The target was an endonuclease from Bifidobacterium, possibly a single domain of it.

Target sequence: MADRKGYARLSNGYWQDKGILKLRRRNPAAALLHVLAISWCSDHATDGRIDEDTLLYVLGATEQDVVDLVASGMLQPAEDEPGMYVLRNYLGPDTRAYIPDSIRLAVYSRDEWKCLRCRSAENLSLDHVHPWSDGGVDSIENFQTLCRSCNSWKGTREIDFRKKVL

Starting minibinder sequence: GLSEGELRVLDLLRRMASDPRRSAAKKEVLRDLIAEAEKAESDEDFKERVRRVLKKYVPKYMEDNRVMRFMFRLYMYVKEQLA

Predicted starting complex, target first:
């Protein structure tokens, strides 16, 4: 597993939280799942949202572990999205605009999973071609794929690399 | 042979495909992913084959956010394991 940079936040009171201690006694695997889910959400910048497949197949949880974590109140089914869950009281730097994974897949697939400026396949992000601050919308038609470096280089300038590829 | 990371990814895909509760759409995608990924000659070829399969299914499932999310998260996992 490659080293990852960054840290997930836990409150200083986590080690003595009565709900966590009760969960640990009832189902230690579900208590560990909670910590893994916090770490995963921080690593993927999902603002405490985590899907069922990630819980079961990536984090190795059993269905019972998920049930027990939900019963503890530390994880809640998302009302707006079947199969999605939200961590209660998630502590993260949540200033990011939420862009659905469906839009991300559509745009990245259109752009061949490459930065349109430098062709890097790494550290890809979505860039508004017409800036949000100037009326740009969160639609597939207004996004282009840039790596984080090229996006930083571009800044607030309106540059449409999709046209340069043509 | 496939690399250790590629085998780990394939094991996950096969376990997901064996889940009896998984929707037909997701099983369809998984079946094609497994078949193509097994042919990989390198980590980069593995990733390219996965992208090709998913690109085939994007038009079919574009209006189904659950299938699209599933496909996106699969590819992100593949990238992470083969980095």
């Amino acid at each position: 597993m490659a080293d990852r940079k960054g840290y997930a936040r836990l409150s200083n009171g986590y080690w003595q939280d009565k709900g966590i201690l009760k969960l640990r006694r009832r189902n230690p695997a579900a208590a560990l799942l909670h910590v893994l889910a916090i770490s995963w959400c921080s690593d993927h910048a999902t603002d405490g949202r985590i899907d069922e497949d990630t819980l079961l197949y990536v984090l190795g949880a059993t269905e019972q572990d998920v049930v027990d974590l939900v019963a503890s109140g530390m994880l809640q089914p998302a009302e707006d999205e079947p199969g999605m869950y939200v961590l209660r009281n998630y502590l993260g730097p949540d200033t990011r605009a939420y862009i659905p994974d469906s839009i991300r897949l559509a745009v990245y697939s259109r752009d061949e999973w490459k930065c349109l400026r430098c062709r890097s396949a790494e550290n890809l992000s979505l860039d508004h071609v017409h800036p949000w601050s100037d009326g740009g919308v969160d639609s597939i038609e207004n996004f282009q794929t840039l790596c984080r470096s090229c996006n930083s280089w571009k800044g607030t300038r309106e540059i449409d690399f999709r046209k340069k590829v043509l | 042979g496939l690399s250790e990371g590629e085998l780990r990814v394939l094991d996950l895909l096969r376990r997901m495909a064996s889940d009896p509760r998984r929707s037909a759409a997701k099983k369809e995608v998984l079946r094609d992913l497994i078949a193509e990924a097994e042919k990989a000659e390198s980590d980069e070829d593995f990733k390219e084959r996965v992208r090709r399969v998913l690109k085939k299914y994007v038009p079919k499932y574009m209006e189904d956010n659950r299938v699209m999310r599933f496909m996106f998260r699969l590819y992100m996992y593949v990238k992470e394991q083969l980095a």

All structures and binding changes described here were predicted by computation, not observed in experiments.

## Mutant 1

D19Y+F72K reduced predicted binding relative to the starting sequence. Binder loop residue D19 had hydrogen-bonded to target Y57, and F72 on helix 4 had rested against target D101, R104, L105, Y108 and W113. The mutant could not be placed reliably on the target, and the two mutations' effects could not be separated.

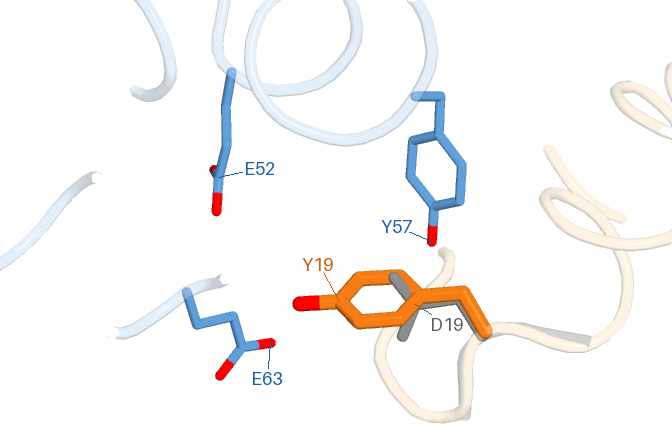
D19Y overlaid on the parent's pose near target E52, Y57 and E63, with the old side chain gray, the new one orange and target residues blue. In every panel, a dashed line is a polar contact in that particular model; the discussion ignores those that don't recur across predictions.

## Mutant 2

F72V alone was predicted to be harmful. No dependable complex emerged, but the short, branched valine probably could not fill the space that phenylalanine had occupied among target R104, L105 and Y108.

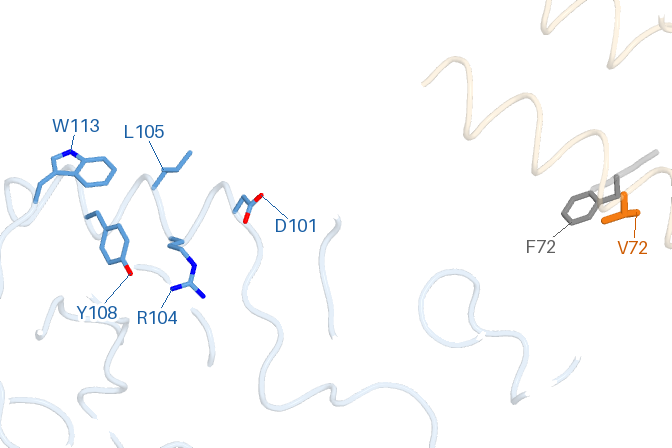
F72V with target D101, R104, L105, Y108 and W113.

## Mutant 3

R51M+F70M improved predicted binding and became the parent sequence. On helix 3, M51 lay against target W113 as arginine had, while M70 on helix 4 only grazed target D53. Binder F72 lost W113, but L54 gained it, Y75 reached target Y108, and K79 paired with target E122. A more hydrophobic surface around W113 may have helped, though neither mutation was tested alone.

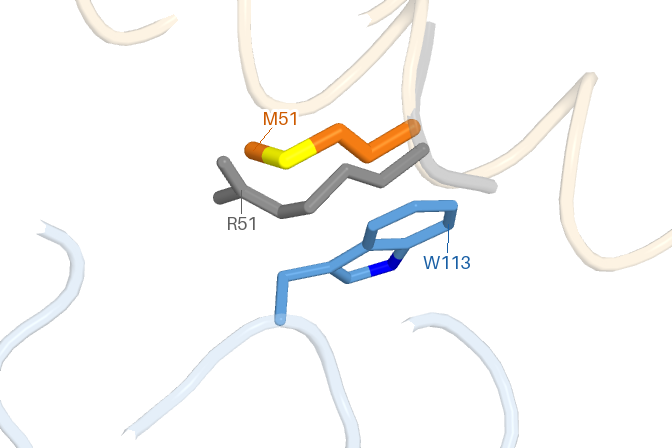
R51M beside target W113.

## Mutant 4

R22M+N65K+R69S was a better predicted binder and was carried forward. Binder loop residue 22 traded a salt bridge with target D53 for contact with Y57, while binder K26 picked up target E52 and D53. On helix 4, residue 65 moved its hydrogen bond from target S102 to the D80 backbone. S69 gave up arginine's links to target E81 and P82 and hydrogen-bonded to D101. A small hydroxyl plausibly suited that carboxylate, but the gain belonged to the combination.

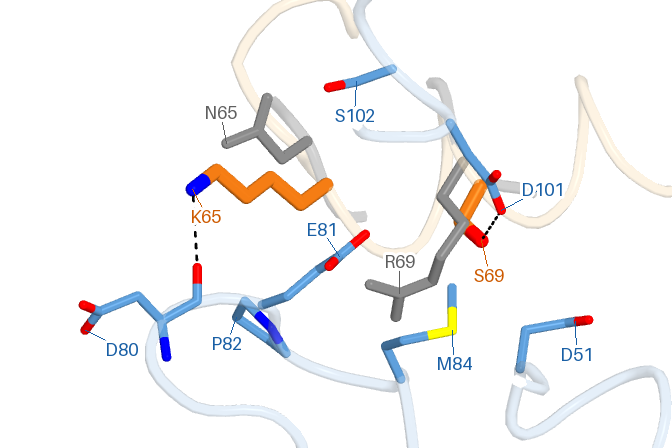
R69S and N65K with target D80, E81, P82, D101 and S102.

## Mutant 5

P20E left predicted binding essentially unchanged and was not kept. Neither side chain at this binder loop position made lasting contact with the target.

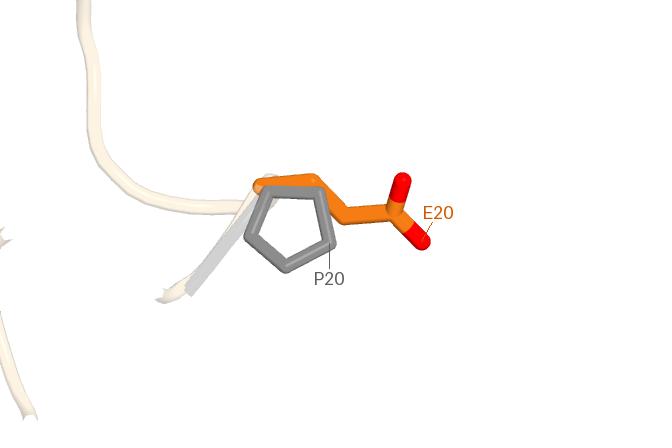
P20E, with no target residue near enough to draw.

## Mutant 6

K79E was predicted to be helpful and entered the parent sequence. On helix 4, lysine had hydrogen-bonded to the target A121 backbone and formed a salt bridge with E122. Glutamate lost both and put a negative charge near E122, so the local chemistry did not explain the gain. Elsewhere, binder K55 gained contact with target W113, and binder M68 with target A106.

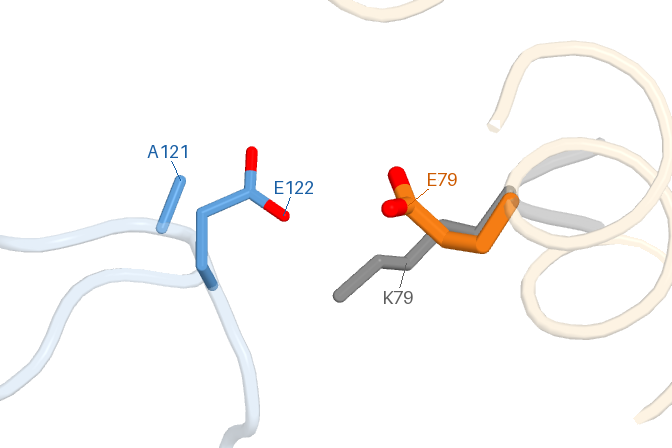
K79E near target A121 and E122.

## Mutant 7

M68L+S69Y greatly reduced predicted binding. On helix 4, M68 had spanned target S102, L105 and A106, and S69 had hydrogen-bonded to target D101. The mutant's placement was uncertain, so crowding by the rigid tyrosine ring or leucine's shorter reach remained only possible causes.

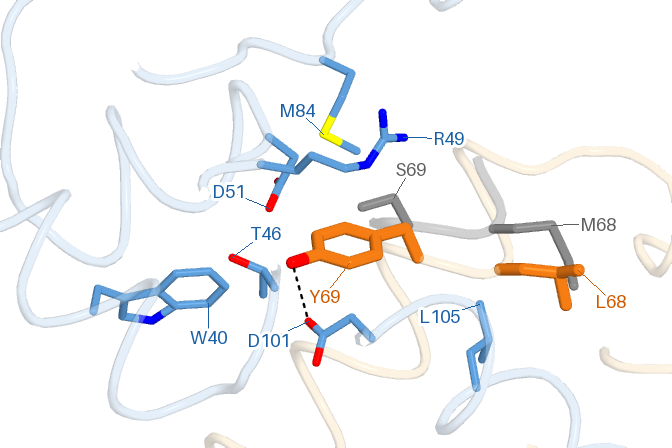
S69Y and M68L with target W40, D51, M84, D101 and L105.

## Mutant 8

L13I was predicted to be harmless, though it was not adopted. Neither residue at this helix 1 position steadily engaged the target. The binder's K55 and M68 lost their respective contacts with target W113 and A106 at no evident cost.

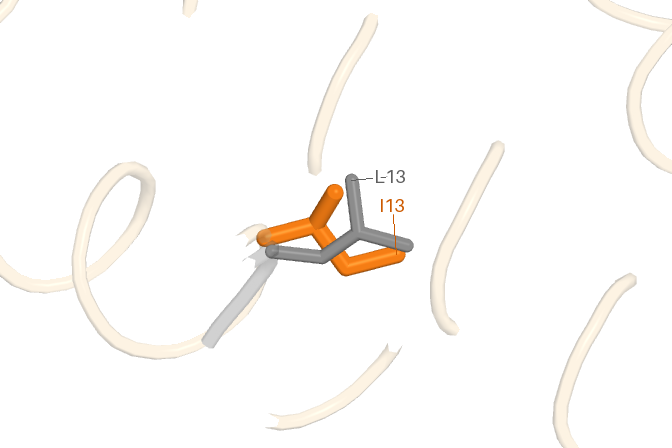
L13I, with no target residue within drawing range.

## Mutant 9

Y75K made a poorer predicted binder. The helix 4 tyrosine had touched both target Y108 and W113, whereas lysine kept only W113. Binder L54 also lost W113, and K55 lost its salt bridge to target E112. The ring probably matched this aromatic patch better and helped hold helix 3 against it.

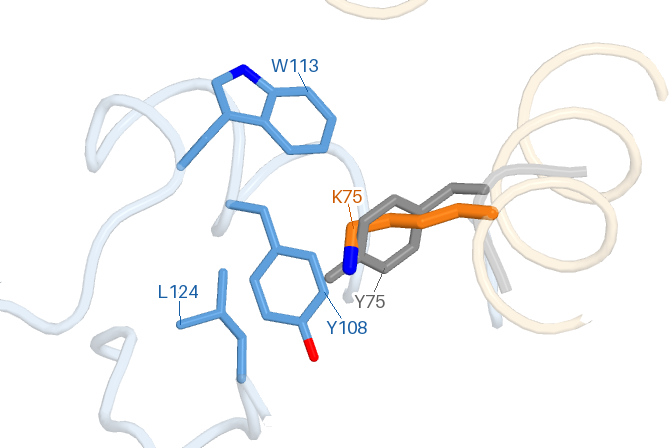
Y75K with target Y108, W113 and L124.

## Mutant 10

With L54Y+K55R, predicted binding was reduced. On helix 3, Y54 still met target W113, but R55 only brushed E112 and W113, and lysine's salt bridge was gone. Keeping the positive charge was apparently insufficient, at least beside the bulkier tyrosine.

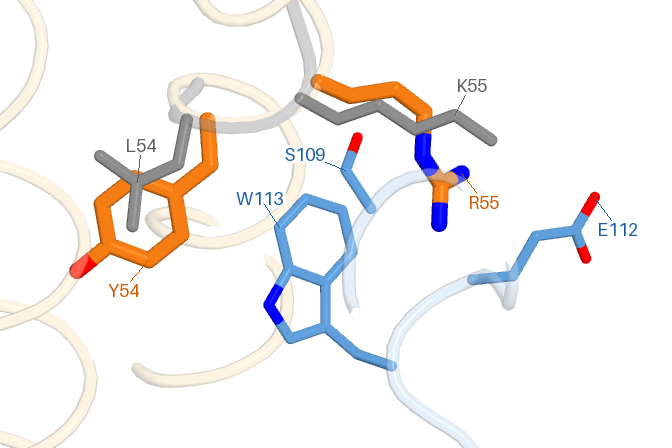
K55R and L54Y with target S109, E112 and W113.

## Mutant 11

P20E, now in the parent sequence carrying E79, made no appreciable difference to predicted binding and was left out. The loop residue again had no stable partner on the target.

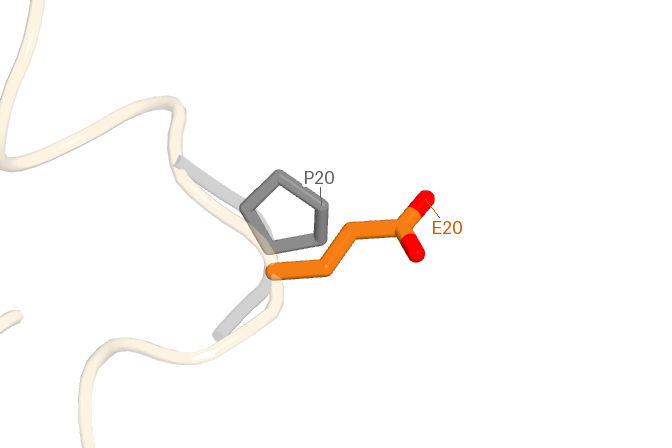
P20E, with no target residue close enough to show.

## Mutant 12

F72L+Y77S was predicted to be very harmful. Helix 4 lost two rings: F72 from the patch around target L105 and Y108, and Y77 from target V58. Less hydrophobic coverage was a likely cause, although no trustworthy bound structure was available to confirm it.

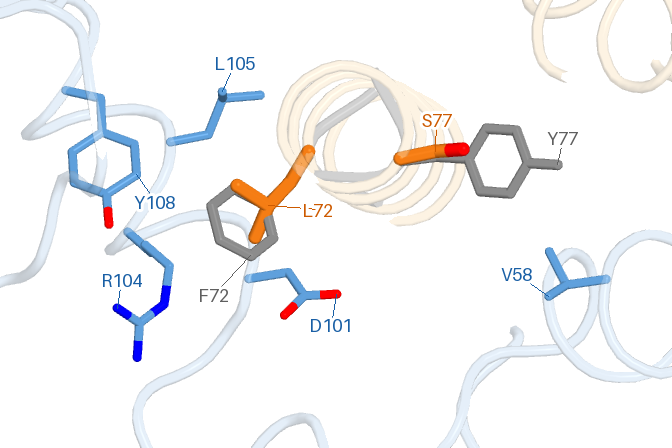
F72L and Y77S with target V58, D101, R104, L105 and Y108.

## Mutant 13

D19Y+M68I+M70L was a much poorer predicted binder. In the parent sequence, loop residue D19 had hydrogen-bonded to target Y57, while helix 4 set M68 against target S102, L105 and A106 and M70 against D53. Branched replacements may have fitted less well than flexible methionines, but the mutant's binding mode was unresolved and no mutation could be singled out.

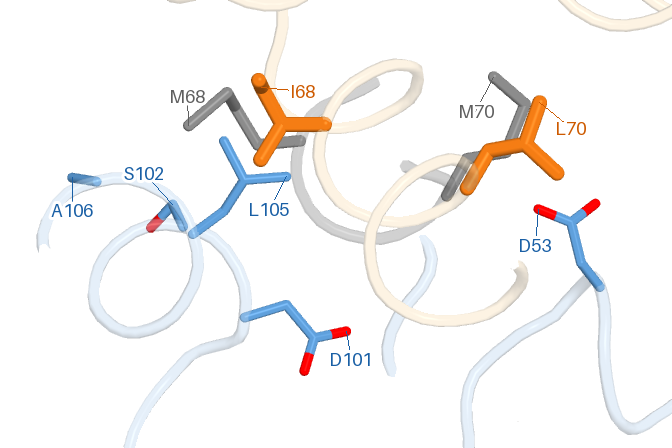
M68I and M70L with target D53, S102, L105 and A106.

## Mutant 14

R21Q+R73L sharply reduced predicted binding. Binder loop residue 21 lost its salt bridge with target E63. On helix 4, R73 had lain against target W40 and D51 and paired with D101, whereas leucine touched target D53, T54 and V58. Removing two positive charges from this acidic surface probably outweighed the new packing.

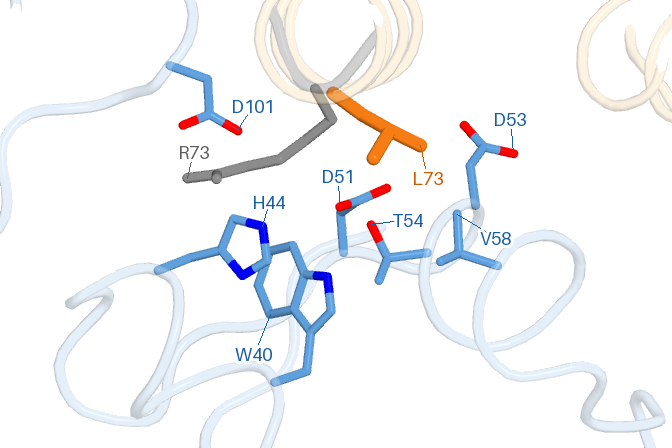
R73L with target W40, D51, D53, T54, V58 and D101.

## Mutant 15

R73P was predicted to be severely harmful. It removed the binder side chain that had engaged target W40, D51 and D101, and no reliable complex was obtained. Proline may also have distorted helix 4, so the loss could not be assigned to charge alone.

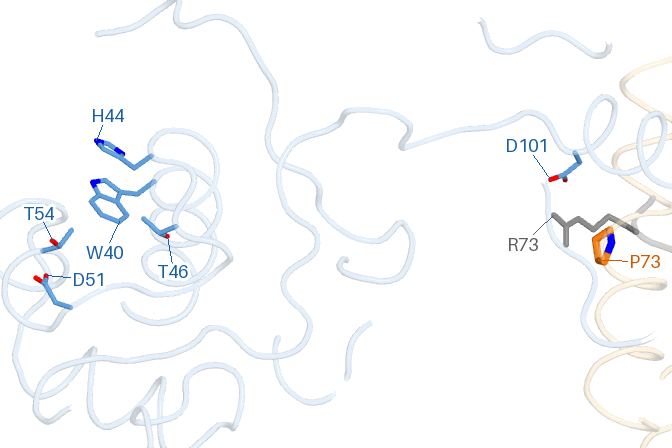
R73P with target W40, H44, T46, D51, T54 and D101.

## Mutant 16

K55M gave a far poorer predicted binder. The helix 3 methionine lay against target S109, E112 and W113 but could not form lysine's salt bridge to E112. Together with mutant 10, this suggested that the ion pair mattered more here than added nonpolar contact.

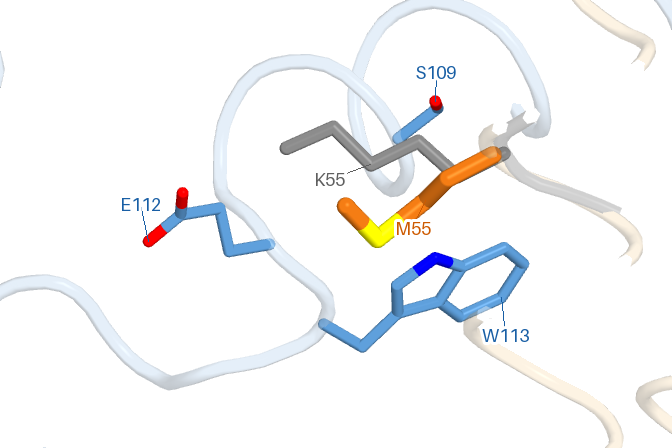
K55M with target S109, E112 and W113.

## Mutant 17

L12I+R66V+F72M reduced predicted binding by a large margin. On helix 1, I12 kept target Y57 but lost V58. On helix 4, V66 kept target P82 but lost G83 and the E52 salt bridge, while M72 retained phenylalanine's partners. Binder R15 and K65 also lost hydrogen bonds to the target backbone, and K26 lost target E52. Leaving E52 without either partner may have contributed, but the mutations were not separated.

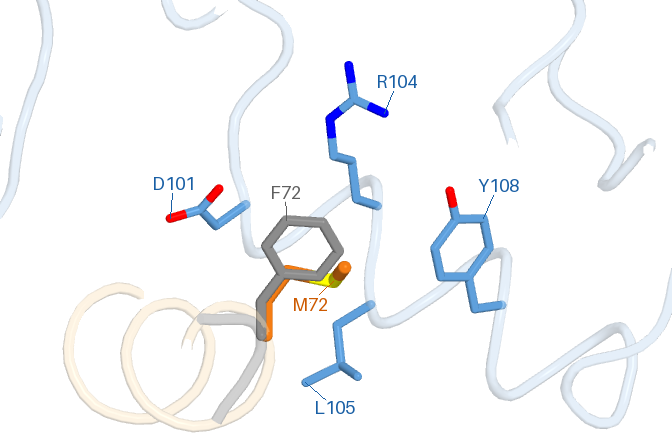
F72M with target D101, R104, L105 and Y108.

## Final sequence

Mutant 6 was the best design and a far better predicted binder than the start. It carried R22M+R51M+N65K+R69S+F70M+K79E.

Final sequence: GLSEGELRVLDLLRRMASDPRMSAAKKEVLRDLIAEAEKAESDEDFKERVMRVLKKYVPKYMEDKRVMSMMFRLYMYVEEQLA

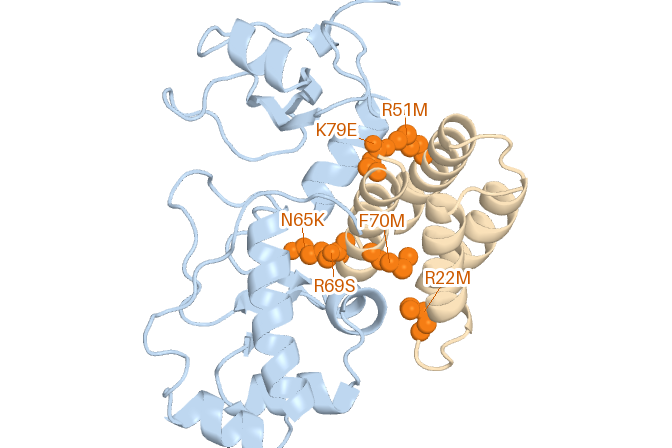
The final complex, with the target pale blue, the binder pale orange and side chains that differ from the start as orange spheres.

## What the predictions favored

The predictions favored hydrophobic and aromatic coverage of target L105, Y108 and W113. Binder helix 4 supplied M68, M71, F72 and Y75, and helix 3 added M51, L54 and V58. Single mutations supported the rings at 72 and 75, while the case for methionine at 68 rested on combinations. A second patch, target Y57 and V58, was covered by binder L12, M16, M22 and Y77, with a hydrogen bond from D19.

Around these patches, the preferred design met target acids with positive side chains: binder K55 with E112, R73 with D101, R21 with E63, and K26 and R66 with E52. The evidence was clearest for lysine at 55. A small polar serine at binder position 69 also engaged target D101. Charge pairing was not a universal guide, since glutamate was favored over lysine at binder position 79 despite nearby target E122.

Binder positions 13 and 20, away from the interface, tolerated the substitutions tried. The predictions argued against replacing the interface rings with small or charged residues, putting proline in helix 4, and giving up the salt bridges of K55 or R73 for nonpolar contact.